The starting design is a nanobody modelled against the glycine cleavage system H protein from Flavobacteriaceae.

Target sequence: MLQVPKNRYYTKDHLWLQKIGIYDFYVGITDFGQKELGTIDLIELTPKKKLLKEGTSWGVVYGINNILNLMTPFDCVILERNEELQKHITYINTAPYKYWFAILSSKIETASLLTYQEYKELTQ

Starting nanobody: QVQLQESGGGLVQAGGSLRLSCAASGNSISDYVIGWYRQAPGKEREFVAAIKSDGSPVYADSVKGRFTISRDNAKNTVYLQMNSLKPEDTAVYYCASSNNGYWGQGTQVTVSS

Predicted complex (target, then binder):
Amino acid sequence: MLQVPKNRYYTKDHLWLQKIGIYDFYVGITDFGQKELGTIDLIELTPKKKLLKEGTSWGVVYGINNILNLMTPFDCVILERNEELQKHITYINTAPYKYWFAILSSKIETASLLTYQEYKELTQ
Amino acid sequence: QVQLQESGGGLVQAGGSLRLSCAASGNSISDYVIGWYRQAPGKEREFVAAIKSDGSPVYADSVKGRFTISRDNAKNTVYLQMNSLKPEDTAVYYCASSNNGYWGQGTQVTVSS
């Protein structure tokens, strides 16, 4: 039973985004993404960069069953990465929507992201 | 969507070598970390090796010194060179990235004693 919260936006690369300010988003991996990975062993985020270009990688998640490349969803500035994430790695498997990986900033229109309904259709 | 196809498996005697290929299509993999996993009958899938976008390899302890992972971005392909093969290396080998969400059929490696 996949969870897809209605109050978030999604990408085809299994990220969720939650708006937390005018231009700011929490970003993490979806329930589908963590299920495909299985038990998560390691998370590697690239060194903090000011500018990320859409379609480039900003990190990778290693699971016992698979690898998920964290793909930049739109041109943005990465404001913060969650430095406590590795200490709580197992909670990503059980509560993926509670544990964000990074904060991104962009003037992107949210209409360019997937709704929960569109993401459910992608992953069903 | 990136599509990954494994090849190069076969039957080989212990001590022998095989080279597996993971050919990608649909998109460039130059910015992806691509991994190899294997699954023997009745066992869980296990990590074998991964290659990062910068070419840095990661290996499971059980294969270090025997297996070499590499990438050729011009051919959009990742390779796993397997030397000094042992019967316990017998498995179906899969190359993987979950960004587009599916496992292929894999390629069978059988190492006879």

Residues are numbered sequentially along each chain, without an antibody numbering scheme. The nanobody sits along target residues 60 to 71, which form two strands and the loop between them. From CDR1, V33 rests on target V60, Y62 and I67, and Y32 on target N69 and M71. In CDR2, K52 forms a salt bridge with target E44, while CDR3 hydrogen-bonds to target D13, H14, N66, I67 and N69. Framework residues Y37 and W103 lie against the target's loop.

All structures and outcomes here come from computation, and none has been measured in an experiment. Each variant edits the best nanobody so far, called the incumbent, and is compared with it.

## Variant 1

What's the verdict on D31E, Y32E and S98Y together?

Prediction: Unfavourable, with much weaker binding. In the incumbent, D31 hydrogen-bonds to the backbone of target S57, Y32 packs against target N69 and M71, and S98 pairs its backbone with target I67. The variant cannot be placed reliably on the target. Losing an aromatic ring at 32 or crowding position 98 could be responsible, but the edits cannot be separated.

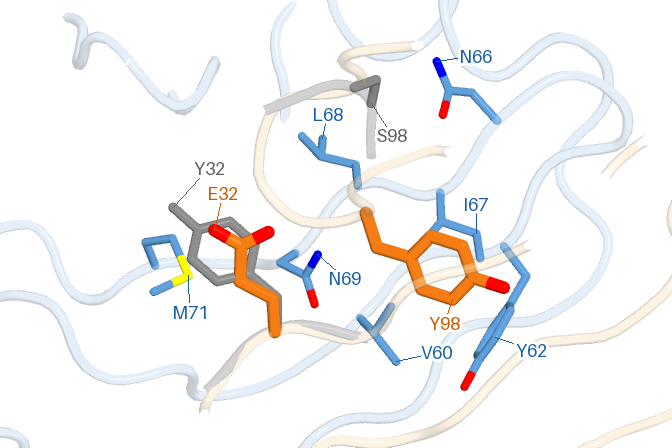
S98Y and Y32E are laid onto the earlier pose near target N66, I67, N69 and M71, with old side chains gray, new ones orange and target residues blue. Dashes in these pictures mark polar contacts in a single prediction; the description keeps to bonds found in a majority of the models.

## Variant 2

Claim: the K52E variant is a better binder than the incumbent. Agree or disagree?

Prediction: Agree, it binds better. The salt bridge to target E44 goes, and E52 instead packs against target V60 and hydrogen-bonds to target Y62. The pose shifts: framework R45 gains hydrogen bonds to target I64 and N65, while Y32 and the V33 backbone give up their contacts with target N69. The new seating apparently outweighs the lost charge pair. K52E is carried forward.

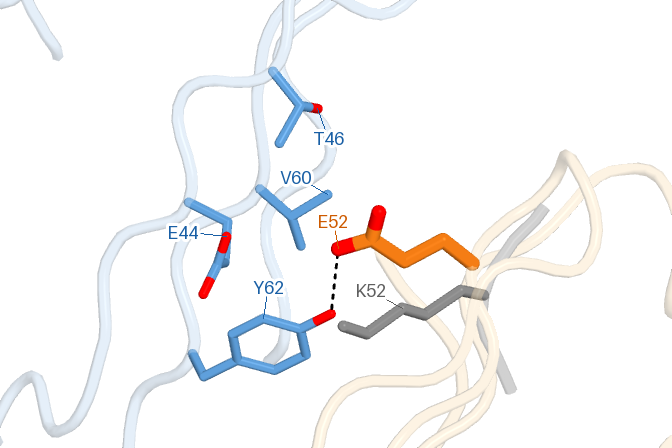
K52E is shown with target E44, V60 and Y62.

## Variant 3

If we swap in V33A, A50M and V58R, does the binder hold onto the target any differently?

Prediction: Yes, it loses much of its hold. Beforehand, V33 covers target V60, Y62, I67 and N69, while in CDR2, A50 meets target Y62 and V58 meets target E44. Afterwards no dependable pose emerges. Alanine may leave a hollow at 33 and methionine may crowd 50, though no single edit can be blamed.

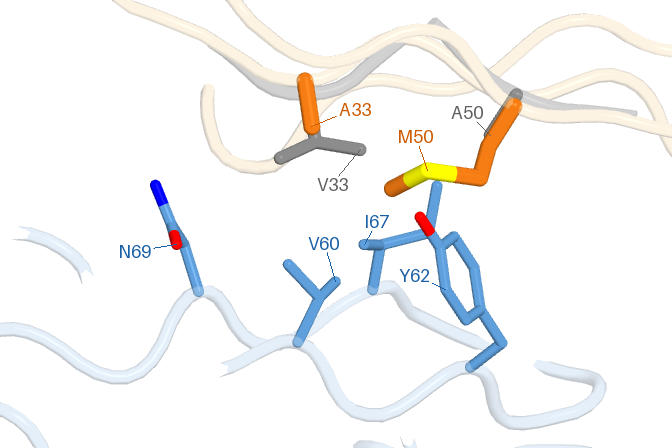
V33A and A50M are laid onto the earlier pose beside target V60, Y62, I67 and N69.

## Variant 4

Consider G35P. Does it raise, lower, or preserve binding to the target?

Prediction: Lowers it, by a wide margin. G35, at the end of CDR1, only grazes target I67, and the proline variant has no trustworthy pose. Proline restricts the backbone and removes its amide hydrogen, which this particular design may not accommodate. The contacts do not settle the cause.

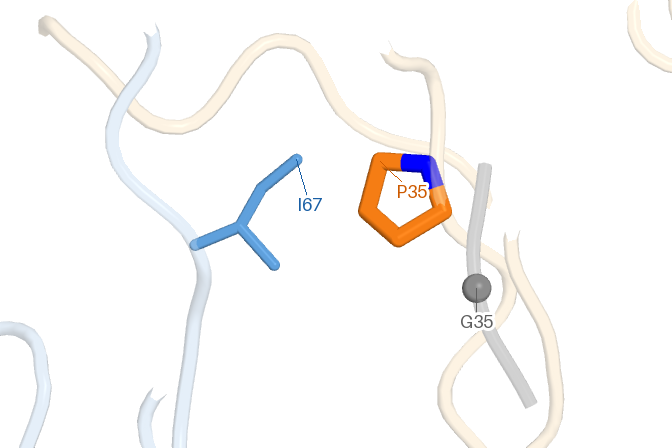
G35P is shown with target I67.

## Variant 5

Any binding penalty from V33I?

Prediction: Yes, a heavy penalty. Isoleucine keeps valine's packing against target V60, I67 and N69 but loses target Y62. Both side chains are hydrophobic and branched, so the likely problem is fit: an extra carbon may keep the surfaces from settling together.

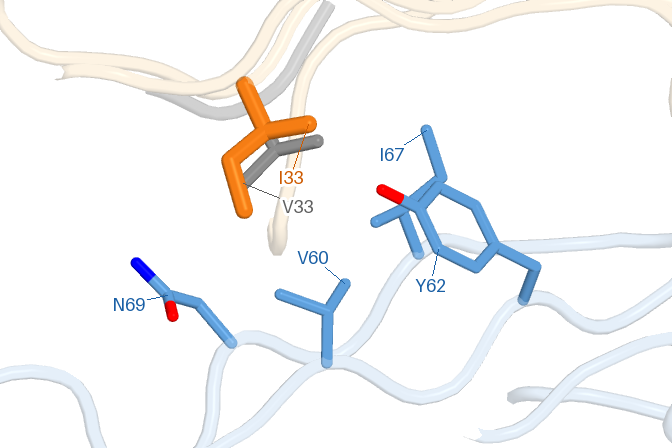
V33I is shown with target V60, Y62, I67 and N69.

## Variant 6

Does N100T weaken or strengthen binding to the target?

Prediction: Neither; it's about steady. Asparagine and threonine at this CDR3 position both just brush target N66, so exchanging these small polar residues probably puts little at stake. The edit is not kept.

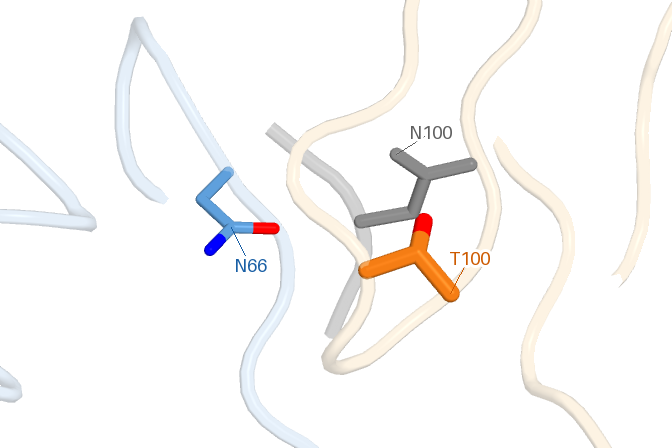
N100T is shown with target N66.

## Variant 7

What's the verdict on the combination D54G, V58I and N99P?

Prediction: Unfavourable, with weaker binding. Position 54 in CDR2 has no lasting target contact either way, and position 58 moves from target E44 to Y62. N99 has hydrogen bonds to the backbone of target I67 and N69 and packs against L68; proline trades these for a backbone bond to target H14.

The pose shifts, restoring CDR1 contacts with target N69 but costing R45 its hydrogen bonds. Proline's inability to donate a hydrogen bond is a plausible cause, though it is not tested alone.

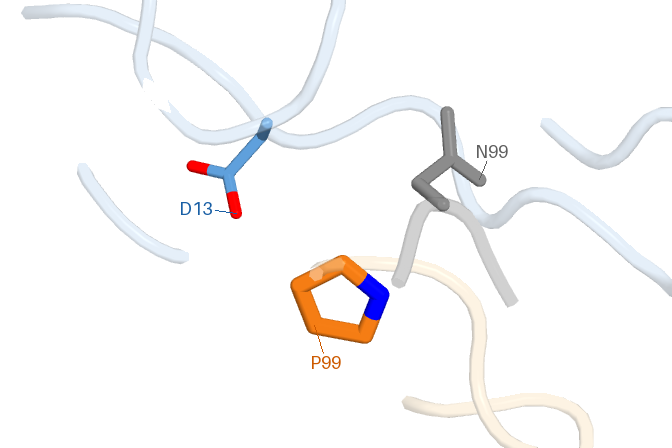
N99P is shown near target D13, with the old binder laid onto the new pose.

## Variant 8

Claim: the E52R variant binds better than the incumbent. Agree or disagree?

Prediction: Agree, binding improves. Arginine gives up glutamate's contacts with target V60 and Y62 and forms a salt bridge with target E44. As the pose shifts, R45 loses its hydrogen bonds, but Y32 packs against target N69 and M71 and the V33 backbone bonds to N69 again.

Charge alone cannot explain this, since lysine makes the same bridge and ranks below glutamate. Arginine's reach and broad hydrogen-bonding tip may suit the site better. E52R joins the incumbent.

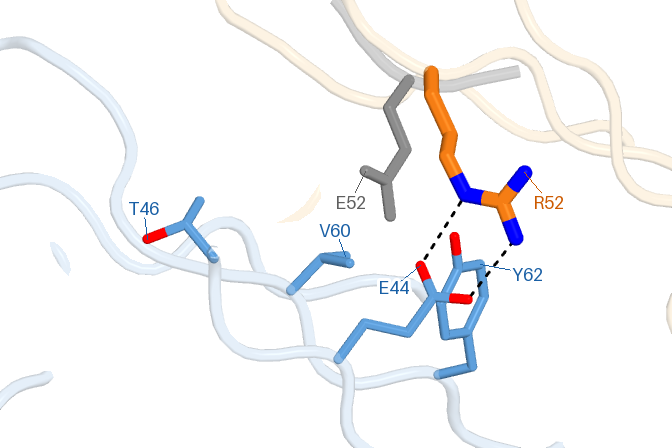
E52R is shown with target E44, V60 and Y62.

## Variant 9

If we swap in S98D, does the binder hold onto the target any differently?

Prediction: Yes, its hold is far weaker. S98 pairs its backbone with target I67 and packs against target L68, whereas aspartate only skims N66 and I67. Next door, N99 loses its hydrogen bonds to target D13 and the N69 backbone. A larger, charged group probably cannot lie this close to the strand, and so displaces CDR3.

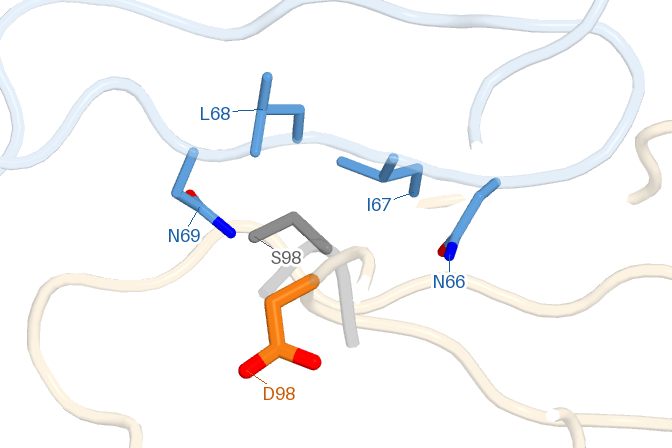
S98D is shown with target N66, I67, L68 and N69.

## Variant 10

Consider S97Y. Does it raise, lower, or preserve binding?

Prediction: Lowers it. S97 in CDR3 has only glancing contact with target N66 and I67, and tyrosine does no more than graze I67, L68 and N69. Meanwhile, Y37 leaves target I64, and N99 loses its bonds to target D13 and the N69 backbone. The ring seems to disturb its neighbours without adding useful packing.

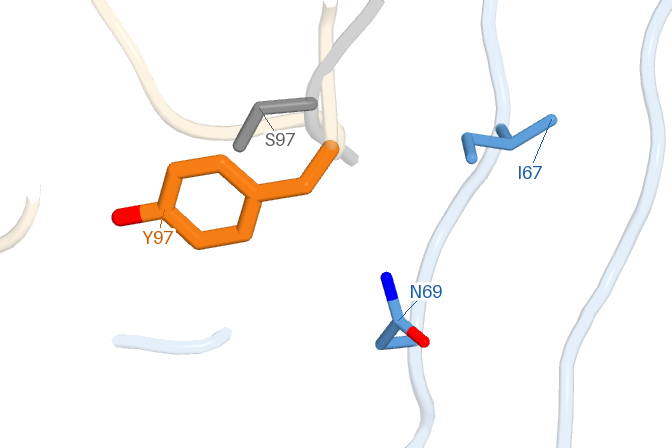
S97Y is shown with target I67 and N69.

## Variant 11

Is there any binding penalty from A50V?

Prediction: Yes, a large one. Alanine lightly touches target Y62 and I67. Valine packs against I67, and the binder's Q1 picks up a contact with target K12. These apparent gains do not explain the result, although a branched side chain may be too bulky here.

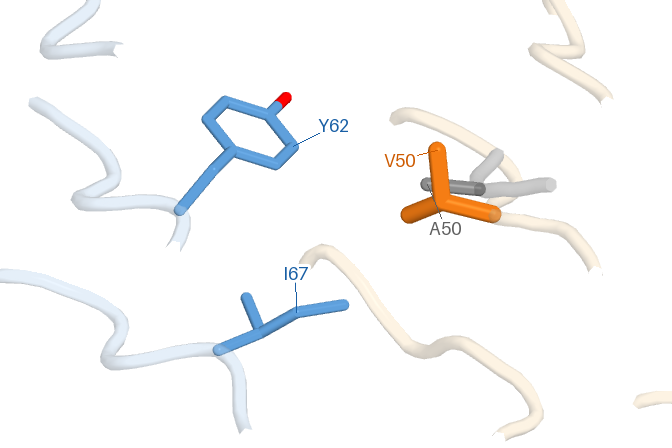
A50V is shown with target Y62 and I67.

## Variant 12

Does S97K weaken or strengthen binding?

Prediction: Weakens it sharply. In place of serine's faint contacts, K97 makes a backbone hydrogen bond to target N69, and R45 gains a bond to the target N65 backbone. However, S98 loses its backbone pairing with target I67, and Y37 and W103 lose packing on target I64 and N65, respectively. Together with the tyrosine result, this suggests that position 97 needs to stay small.

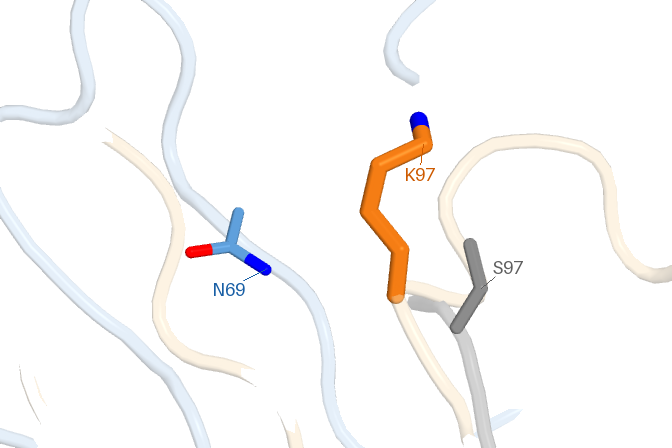
S97K is shown with target N69.

## Variant 13

What's the verdict on V33F?

Prediction: Very unfavourable, with far weaker binding. V33 packs against target V60 and Y62 while its backbone bonds to target N69. With phenylalanine, no convincing pose is found. The ring probably overfills a space that already seems tight for isoleucine.

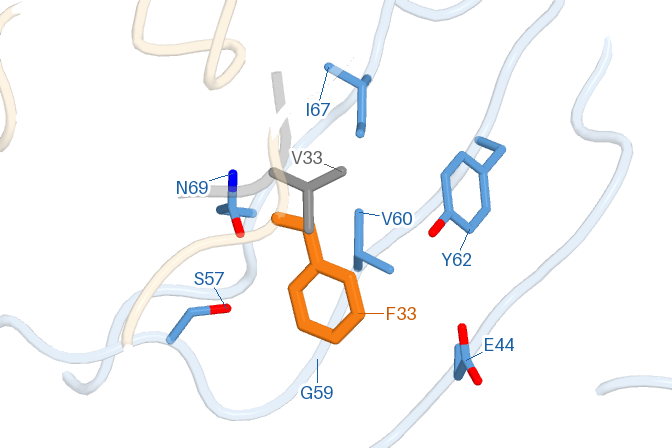
V33F is shown with target residues including V60, Y62, I67 and N69.

## Variant 14

Claim: the variant with V33T, R52H and N100F is a better binder than the incumbent. Agree or disagree?

Prediction: Disagree; it's about equal. Threonine, close to valine in size, retains the target V60 packing and N69 backbone bond but loses Y62. H52 replaces the salt bridge with hydrogen bonds to target E44 and Y62. Position 100 has no persistent target contact before or after, and S97 gains a bond to target N69. The edits may each be harmless or may offset one another. The incumbent stays.

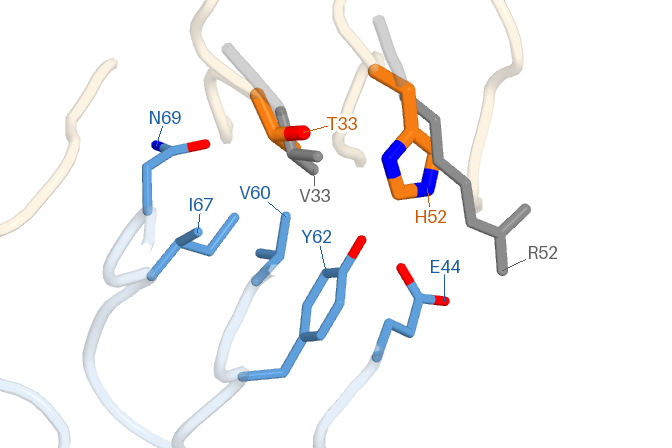
V33T and R52H are shown with target E44, V60, Y62, I67 and N69.

## Variant 15

If we swap in D31V, does the binder hold on any differently?

Prediction: Yes, it loses hold. D31 packs against target T56 and hydrogen-bonds to the target S57 backbone. Valine cannot make that side-chain bond and packs against target M71 instead, which seems a poor exchange at this edge of the site.

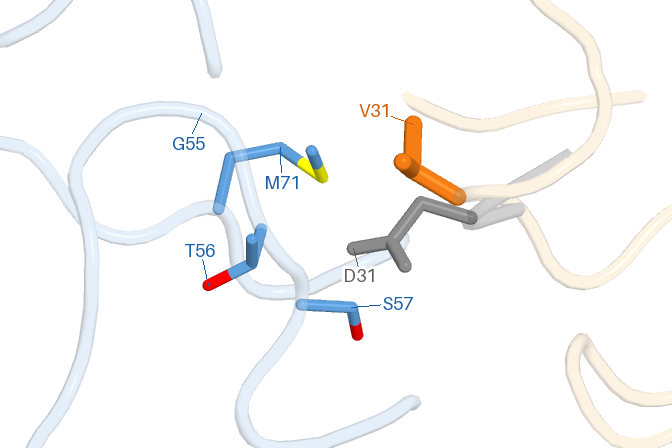
D31V is shown with target G55, T56, S57 and M71.

## Variant 16

Consider I34T. Is binding raised, lowered, or preserved?

Prediction: Lowered, and greatly. I34 hardly reaches target I67, and threonine makes no steady contact, yet the pose shifts. Framework F47 gains packing on target Y62, but Y32 leaves target N69 and M71, and V33 loses its backbone bond to N69. Position 34 usually points into a nanobody's core, so a smaller, polar residue may undermine CDR1 from behind.

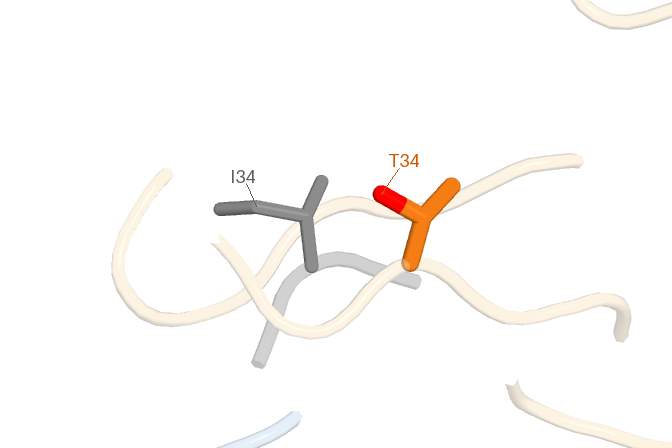
I34T is shown, with no target residue close enough to be drawn.

## Variant 17

Any binding penalty from V33I, now that position 52 is arginine?

Prediction: Yes, a severe penalty. I33 packs against target V60, I67 and N69, but lacks valine's Y62 contact and backbone bond to N69. Although F47 gains target Y62, Y32 loses target N69 and M71, and S98 loses its pairing with target I67. A large loss on both backgrounds supports a tight size limit at 33.

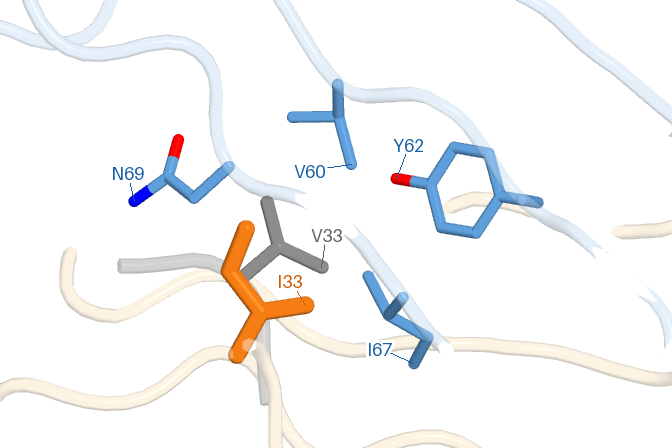
V33I is shown among target V60, Y62, I67 and N69.

## Variant 18

Do G35P, R52H and N100F together weaken or strengthen binding?

Prediction: They strengthen it. P35 packs against target I67, which glycine scarcely reaches. H52 exchanges the salt bridge for hydrogen bonds to target E44 and Y62, and F100 makes no steady target contact. S97 and S98 gain hydrogen bonds to target N69 and N66, respectively, while V33 loses packing on target Y62.

Variant 14 shares R52H and N100F without improving, which hints that proline helps here, but it also carries V33T. Since G35P alone fares badly alongside E52, its effect probably depends on the surrounding sequence and pose. All three edits are carried forward as a set.

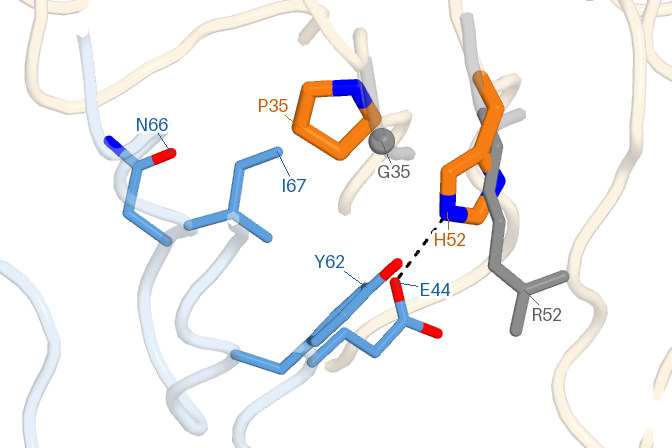
R52H and G35P are shown with target E44, Y62, N66 and I67.

## Variant 19

What's the verdict on Y32F, P35A and N99S together?

Prediction: Unfavourable, with much weaker binding. In the incumbent, Y32 lies against target N69 and M71, P35 packs against target I67, and N99 hydrogen-bonds to target D13 and N69. The variant yields no reliable pose. Each edit trims a residue that contacts the target, and any or all could contribute.

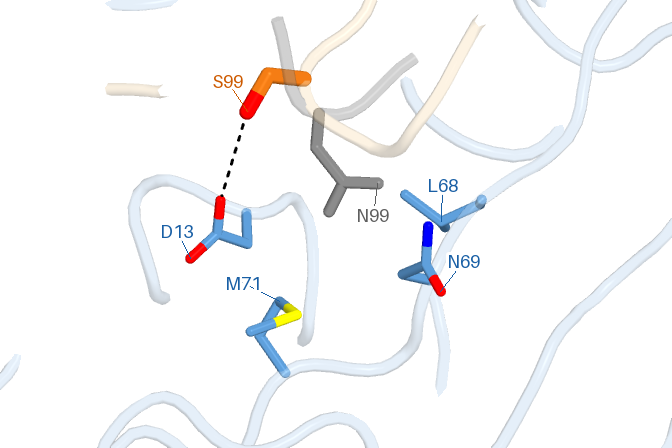
N99S is shown with target D13, L68, N69 and M71.

## What this target wants

The best design overall is variant 18, which differs from the start by G35P, K52H and N100F. Its modelled interface is confident, and its predicted binding is far better than the starting nanobody's.

Final sequence: QVQLQESGGGLVQAGGSLRLSCAASGNSISDYVIPWYRQAPGKEREFVAAIHSDGSPVYADSVKGRFTISRDNAKNTVYLQMNSLKPEDTAVYYCASSNFGYWGQGTQVTVSS

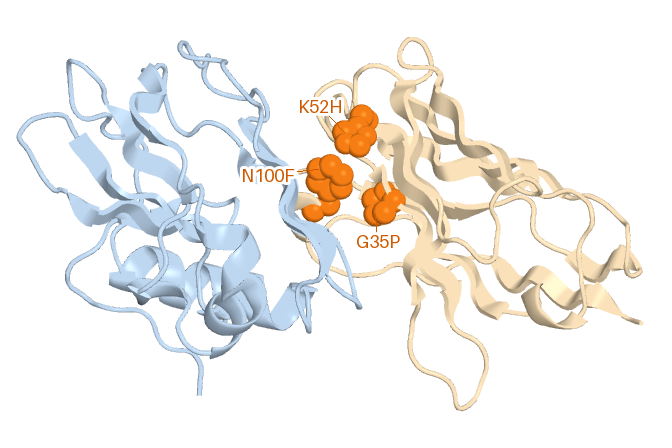
The final complex has the target in pale blue and the binder in pale orange, with side chains that differ from the start as orange spheres.

The predictions favour a close fit over the target's V60, Y62 and I67 patch. Binder position 33 wants a side chain of valine's size, position 50 does best as alanine, and isoleucine at 34 seems to support CDR1. Proline at 35 adds packing on target I67, but is favoured only in company with H52 and F100. At 52, the leading designs reach target E44 with arginine, or both E44 and Y62 with histidine, so a salt bridge appears optional.

Along the target's strand from I67 to N69, the models favour small serines at binder positions 97 and 98, followed by an asparagine at 99 that bonds to target D13 and N69. The best design also keeps D31, Y32 against target N69 and M71, and the framework contacts of Y37, R45, F47 and W103 around target residues 62 to 67, although those framework residues are never varied. Position 100 makes little contact and appears tolerant.

The changes to avoid, by these predictions, are extra bulk at 33, 50 and 97, aspartate at 98, valine at 31, threonine at 34, and anything that pulls CDR1 or CDR3 away from the target's strand.